User: The target is an archaeal DUF424 domain-containing protein: MNIVMKITEIRGEILLAAADSDILGKKFREKNLHIEVFPSFYGEVKVTDEMFISSLNMCTIANLVGKHTVELAIENGYIDKDNVLYIDGVPYAQYAKMFQ

The starting binder is a nanobody: EVQLLESGGGEVQPGGSLRLSCAASGFTLAFFSSSWYRQAPGKQREWVSTITPGSDTYYAESVKGRFTISRDNAKNTLYLQMSSLRAEDTAVYYCAKHLNLAFVDVGSEDTADYWGQGTLVTVKP

This is the structural model for those sequences.
Amino acid sequence: MNIVMKITEIRGEILLAAADSDILGKKFREKNLHIEVFPSFYGEVKVTDEMFISSLNMCTIANLVGKHTVELAIENGYIDKDNVLYIDGVPYAQYAKMFQ
Amino acid sequence: EVQLLESGGGEVQPGGSLRLSCAASGFTLAFFSSSWYRQAPGKQREWVSTITPGSDTYYAESVKGRFTISRDNAKNTLYLQMSSLRAEDTAVYYCAKHLNLAFVDVGSEDTADYWGQGTLVTVKP
């Protein structure tokens, strides 16, 4: 299993934070942009690709980091490949449902 | 609708303290990076501080050690605790929501997508 994820609910919003398991805890910086893959935010629980996609369908917002995680979201229609941000070669994407 | 509403500004003596508040509605503040900016009369708006969803904090060099950014998730509110205030801190202070987790620090607004109306802080002579 190549994905870690954590689901957080605050005030009726459901955040799915998911990342490639091999980049958990790492920091990436390119010029003045940076991202850190915090275990406290993205979680430490490894999941199947199918569990990740099911969770994307249920969340109101998702924060996604890593090649495998972001590519899966693109392949399943949640992320437009042209809206992916790359920091030190690491893809980052955010998904939000229109109703929430 | 996304809204940000600043409050807590006012007049203060040099060396004094103020706490600014930024009440957010229409989105969950804790899921995005959020920042304070300020604009002195006749000057360009400048970055002051950022807090990330992971609760890491970043500060402009001019305010480091004097200002503290924080967030109350239950109240969906961002704060800026200002102490040891100086005349050069006089400005309209704005809070901003960034598009995503990433942010551009040091004088950049590139990832900010929503702004408050601002609250005035005046440090008297």
């Amino acid at each position: 299993m190549n994905i870690v994820m954590k689901i957080t609910e605050i005030r009726g919003e459901i955040l799915l934070a998911a990342a490639d398991s091999d980049i958990l805890g790492k920091k990436f910086r390119e010029k003045n942009l940076h991202i850190e893959v915090f275990p406290s935010f993205y979680g430490e629980v490894k999941v199947t690709d199918e569990m990740f996609i099911s969770s994307l369908n249920m969340c109101t917002i998702a924060n996604l980091v890593g090649k495998h995680t972001v590519e899966l979201a693109i392949e399943n229609g949640y992320i437009d490949k042209d809206n992916v941000l790359y920091i030190d070669g690491v893809p980052y994407a955010q998904y939000a449902k229109m109703f929430q | 609708e996304v809204q940000l509403l600043e409050s807590g500004g006012g007049e203060v003596q040099p060396g004094g303290s103020l706490r600014l508040s930024c009440a957010a509605s229409g989105f969950t503040l804790a899921f995005f990076s959020s920042s304070w900016y300020r604009q002195a009369p006749g000057k360009q708006r400048e970055w002051v501080s950022t807090i990330t969803p992971g609760s890491d904090t970043y500060y402009a060099e001019s305010v480091k050690g004097r200002f503290t950014i924080s967030r109350d998730n239950a109240k969906n509110t961002l704060y800026l605790q200002m102490s040891s205030l100086r005349a050069e801190d006089t400005a309209v202070y704005y809070c901003a929501k960034h598009l995503n987790l990433a942010f551009v620090d040091v004088g950049s607004e590139d990832t900010a997508d929503y702004w408050g109306q601002g609250t005035l802080v005046t440090v008297k002579p």

Where do they meet?

Advisor: Every structure here is modelled, and every outcome is a prediction from a computed interface score, not a measurement. Numbering is sequential along each chain.

The binder's CDR1 loop lies against target I10, E13, L15 and I61, while CDR2 meets target F41 and the framework touches target R11. CDR3 reaches target N32, H34, Y42 and Y92. Each design is compared with its parent, the best design so far.

User: What happens with Y58→S and L101→K in the binder?

Advisor: Y58 in CDR2 has no steady contact, while L101 in CDR3 rests against target Y42 and Y92, with a backbone hydrogen bond to Y92. Predicted binding is reduced, and no reliable pose emerges. A charge may be unwelcome among those aromatic rings, though the two mutations are not separated.

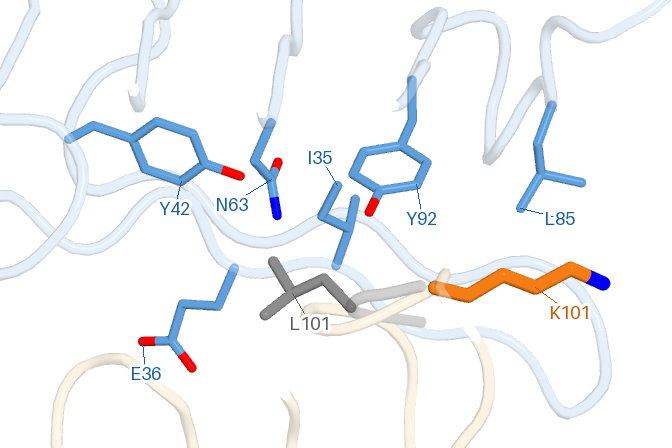
Binder L101→K near target Y42 and Y92, with the old side chain gray, the new one orange and target residues blue. The close-ups each come from a single predicted structure, whose polar contacts are dashed; some don't hold up in repeat predictions, and the text doesn't count them.

User: How about F31→I with F103→V?

Advisor: F31 in CDR1 contacts target I10, E13, L15 and I61, and F103 in CDR3 contacts target H34. Predicted binding is improved, so this becomes the parent.

I31 keeps target E13 and I61, while V103 settles among target L33, L85, I87 and Y92. Binder L101 gains target I61, binder Y58 hydrogen-bonds to target E36, and binder T28 trades target I10 for R11. The smaller valine may let CDR3 reseat on a hydrophobic patch, but either mutation could be responsible.

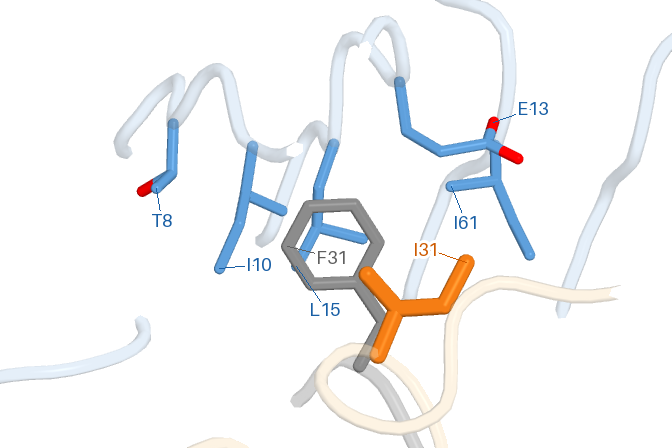
Binder F31→I beside target I10, E13, L15 and I61.

User: What do T28→E, Y58→P and L101→I do?

Advisor: T28 touches target R11 and E13, and Y58 bonds to target E36. L101 fits against target I61, N63 and Q94, with backbone hydrogen bonds to Y92 and Q94. The design is far inferior by the score and has no dependable pose. Proline could distort the binder's strand, or isoleucine's branching could crowd a snug site, but the cause is not isolated.

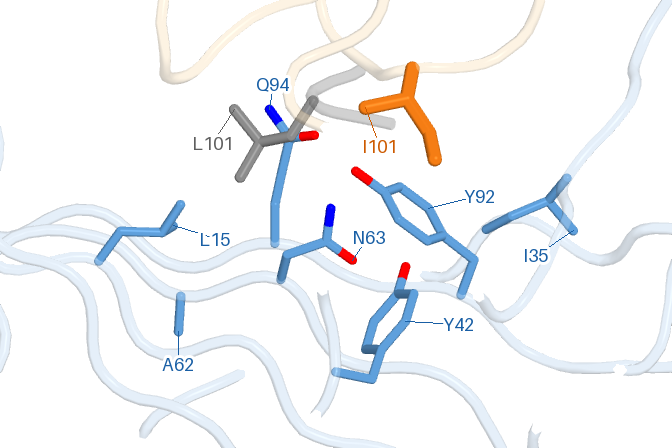
Binder L101→I laid onto the parent's pose, near target N63, Y92 and Q94.

User: And D56→R with V106→R?

Advisor: D56 in CDR2 leans on target F38. V106 in CDR3 pairs its backbone with that of target N32 and touches target H34. Predicted binding is much weaker. Without a trustworthy pose, the contacts cannot say which arginine matters or why.

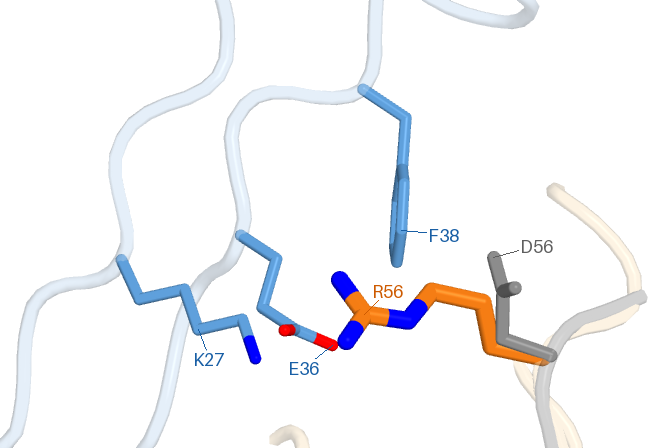
Binder D56→R overlaid on the parent's pose, with target K27, E36 and F38.

User: What about F32→I and D105→L?

Advisor: Binder F32 in CDR1 only grazes target I61, while D105 in CDR3 hydrogen-bonds to target N32 and contacts target L33. The pair is predicted to be strongly deleterious, and the binder cannot be placed with confidence. Leucine has no side-chain group for hydrogen bonding, which may contribute.

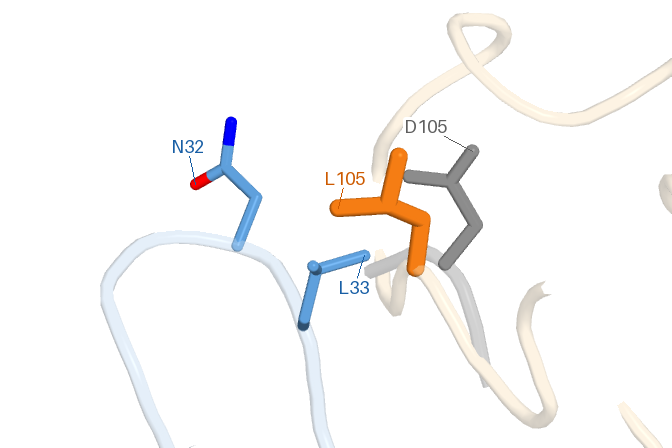
Binder D105→L next to target N32 and L33.

User: What does D105→L do alone?

Advisor: It replaces the same aspartate that meets target N32 and L33. Predicted binding is again greatly reduced, with no settled pose. This mutation therefore suffices for a large loss, plausibly because the polar contact helps hold CDR3 in shape.

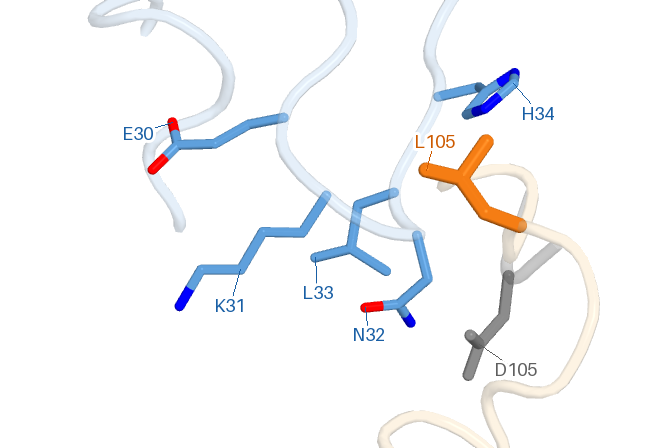
Binder D105→L laid onto the parent's pose, near target N32, L33 and H34.

User: How does P53→R fare?

Advisor: P53 in CDR2 sits against target F41. By the score, the design is far inferior to the parent. No convincing pose forms, perhaps because a long, charged side chain fits poorly where a compact ring meets an aromatic one.

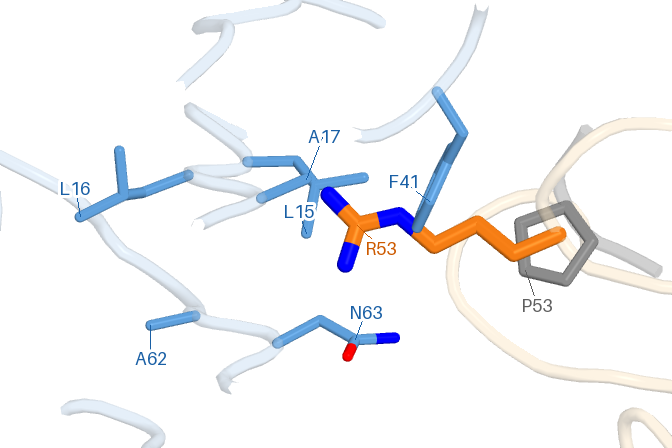
Binder P53→R superimposed on the parent's pose, with target L15, F41 and N63.

User: What follows from L99→K, A102→T and V104→I?

Advisor: All are in CDR3. L99 has a backbone hydrogen bond to target Q94, and V104 pairs backbones with target H34. A102 lightly brushes target H34, I35, F41, Y42, N63 and Y92. Predicted binding is essentially unchanged, so the parent stays.

Both backbone links persist, and I104 adds packing against target H34. T102 contacts target F41 and hydrogen-bonds to Y42 and N63. The contacts do not explain why these additions bring no net gain.

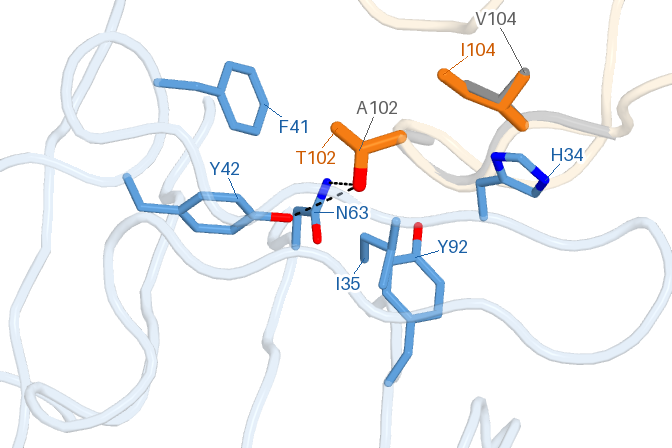
Binder A102→T and V104→I among target H34, F41, Y42 and N63.

User: And L101→T, V106→N and D110→L?

Advisor: L101 lies against target I61, N63 and Q94, V106 runs along target N32 and H34, and D110 in CDR3 just reaches target N32. Predicted binding is far weaker, and the pose is uncertain. Losing two hydrophobic side chains at the interface is a possible cause, though the three effects cannot be separated.

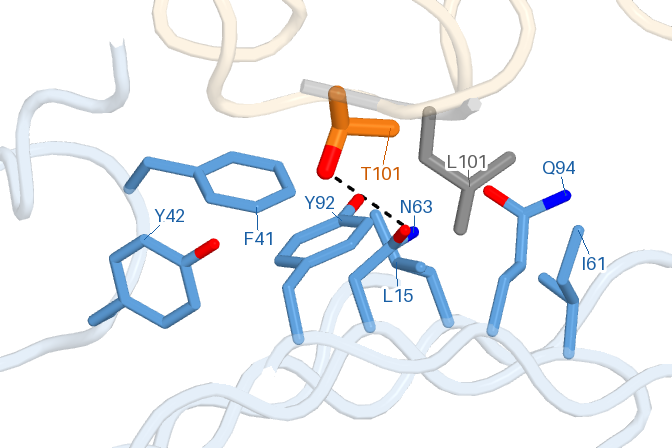
Binder L101→T near target I61, N63, Y92 and Q94.

User: What about N100→E with S108→T?

Advisor: In CDR3, N100 contacts target Y92, and S108 both touches and hydrogen-bonds to target N32. The combination is predicted to be deleterious and gives no reliable pose. Either the new charge or the extra methyl group might disturb the loop's fit.

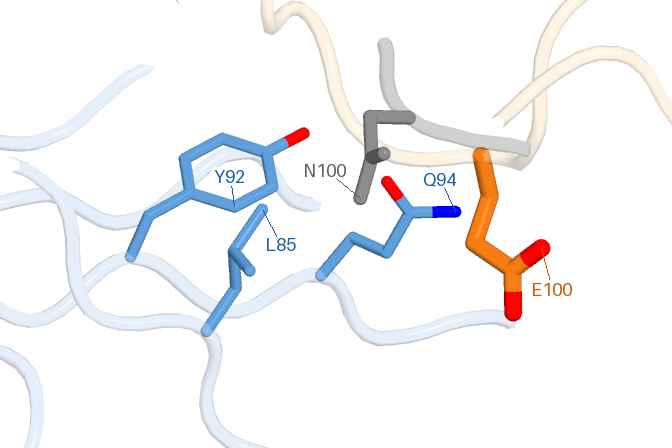
Binder N100→E laid onto the parent's pose, beside target L85, Y92 and Q94.

User: What does N100→Y do?

Advisor: It replaces that same asparagine against target Y92. Predicted binding is stronger, and the mutation is carried forward. Y100 contacts target L85, suggesting that its ring covers more of the hydrophobic patch that binder V103 already uses.

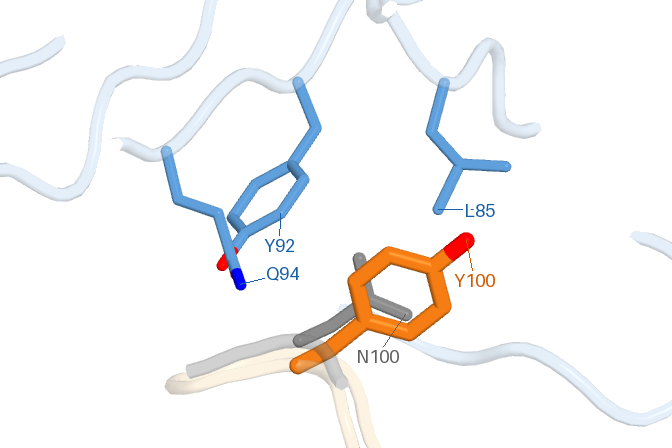
Binder N100→Y with target L85, Y92 and Q94.

User: How about V104→I and V106→R together?

Advisor: V104 pairs backbones with target H34, while V106 does so with target N32 and also touches H34. The design is inferior by the score.

Both pairings survive, I104 adds contact with target H34, and binder Y58 and Y100 gain packing on target E36 and Y92 respectively. However, R106 approaches the likewise positive target R29, and target N32 loses its hydrogen bond from binder D105 and its packing with binder S108. These changes may contribute, but they do not establish a cause.

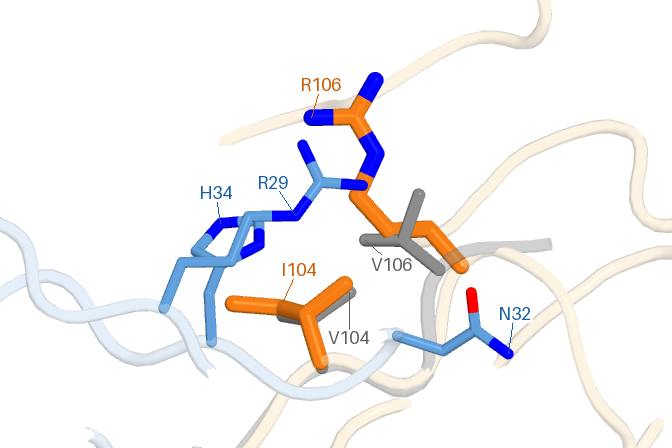
Binder V106→R and V104→I near target R29, N32 and H34.

User: What happens with F32→W, L99→K and A102→T?

Advisor: In this parent, binder F32 has no steady contact, while L99 and A102 make backbone hydrogen bonds to target Q94 and Y92 respectively. The trio is predicted to be beneficial, and the design becomes the parent.

W32 reaches target I61, and both backbone bonds remain. T102 adds packing against target F41 and hydrogen bonds to Y42 and N63. Binder Y100 gains target Y92, while binder Y58 loses its bond to target E36. Tryptophan may fill a gap while threonine satisfies polar partners. K99 and T102 also appear in the earlier neutral design, which hints at a role for W32, but the backgrounds differ and nothing isolates it.

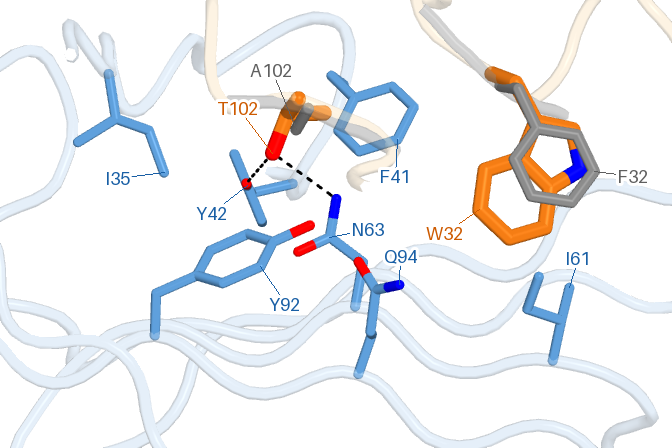
Binder A102→T and F32→W with target F41, Y42, I61 and N63.

User: And Y58→F with Y100→P?

Advisor: Y58 now only skims target E36 and F38, whereas Y100 lies on target L85 and Y92. Predicted binding is sharply reduced.

F58 has no steady contact, P100 keeps only target Y92, and binder S108 loses its packing with target N32. Proline removes the aromatic ring and constrains the backbone, a plausible cause, although Y58→F may share the responsibility.

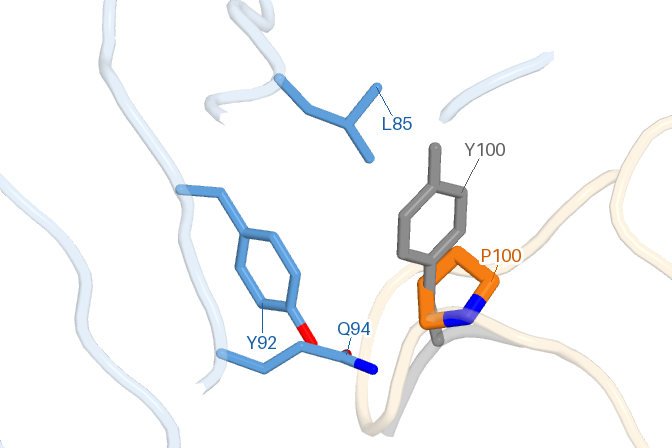
Binder Y100→P beside target L85, Y92 and Q94.

User: What do G26→I, K99→N and V106→K do?

Advisor: G26 in CDR1 scarcely reaches target F99, K99 has its backbone bond to target Q94, and V106 meets target N32 and H34. The design is far inferior by the score.

I26 finds no lasting partner. N99 and K106 keep their backbone bonds, but K106 loses target H34. Binder W32, N73 and A74 lose their contacts with target I61, I10 and R11 respectively, although binder Y58 and N76 gain hydrogen bonds to target E36 and R11. The CDR1 and framework side seems to shift, with no single mutation clearly responsible.

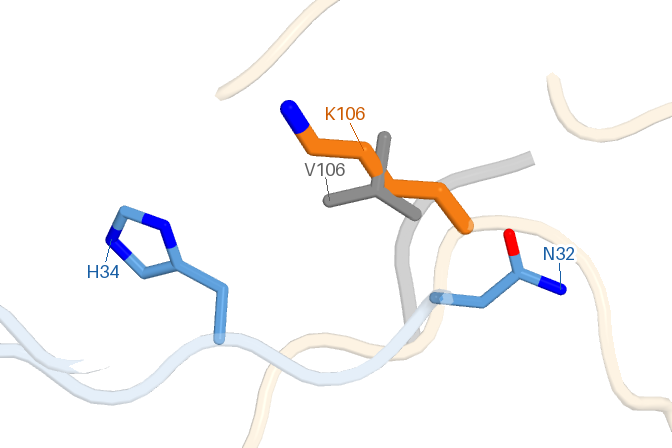
Binder V106→K next to target N32 and H34.

User: What about V106→R alone?

Advisor: The valine pairs backbones with target N32 and rests on target H34. The mutation is predicted to be roughly neutral and is not kept.

R106 preserves both contacts, and binder Y58 gains target H34. As before, the arginine sits near target R29, and target N32 loses the bond from binder D105 and the packing from binder S108. Those changes thus appear tolerable here, so the predicted loss with D105→L may involve more than one missing hydrogen bond.

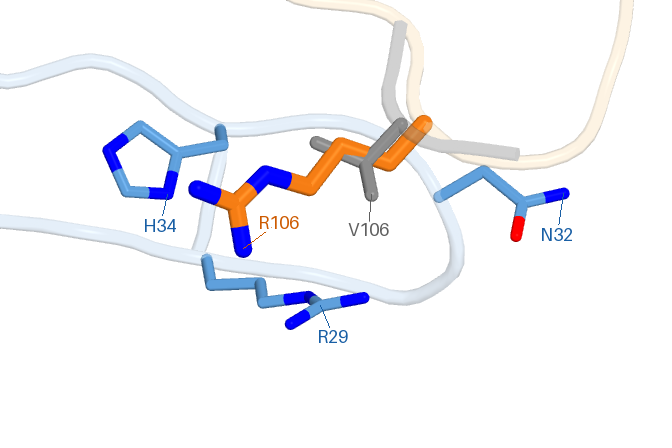
Binder V106→R with target R29, N32 and H34.

User: How does P53→I fare?

Advisor: P53 still sits against target F41. Predicted binding is weaker, so the parent stays. I53 keeps that contact, but binder W32, N73 and A74 lose target I61, I10 and R11 respectively. Since arginine is also unfavorable here, proline's compact, rigid shape may help position the neighboring loops.

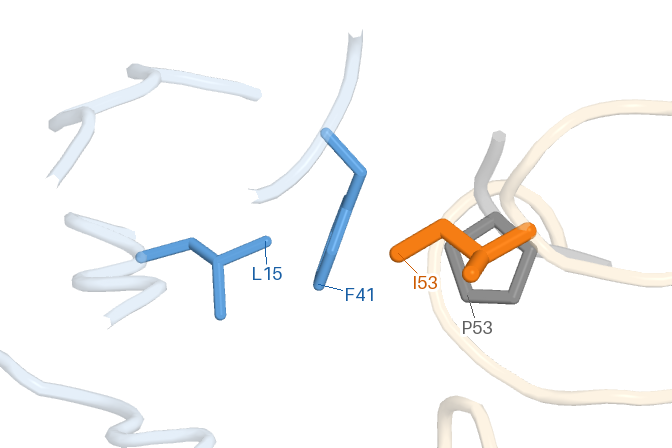
Binder P53→I beside target L15 and F41.

User: Which design is best overall?

Advisor: It carries F31→I, F32→W, L99→K, N100→Y, A102→T and F103→V: EVQLLESGGGEVQPGGSLRLSCAASGFTLAIWSSSWYRQAPGKQREWVSTITPGSDTYYAESVKGRFTISRDNAKNTLYLQMSSLRAEDTAVYYCAKHKYLTVVDVGSEDTADYWGQGTLVTVKP

Its predicted binding is much stronger than that of the starting design, and its modelled interface is moderately confident.

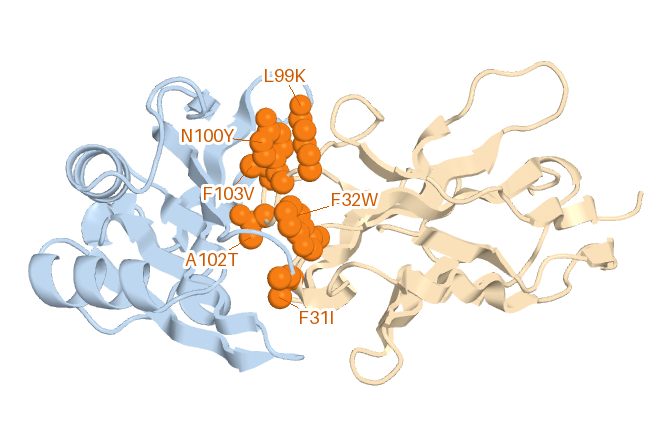
The whole final complex, with the target pale blue, the binder pale orange and side chains that differ from the start as orange spheres.

User: What does this target want from a binder?

Advisor: The predictions favor a CDR3 that lies along the target through backbone hydrogen bonds, from binder 99, 101 and 102 to target Y92 and Q94, and from binder 104 and 106 to target H34 and N32. They favor an aromatic ring at binder 100 over target L85, leucine at 101 against target I61, and aspartate at 105 beside target N32. The best design also has a small hydroxyl side chain at 102, compact hydrophobic ones at 31 and 103, and tryptophan at 32, though these are supported only in combinations. In CDR2, proline at 53 is preferred against target F41.

The predictions disfavor arginine or isoleucine at binder 53 and leucine at 105. Designs that replace L101 or put proline or glutamate at 100 are also inferior by the score, always alongside other mutations. Extra contacts alone do not guarantee stronger predicted binding.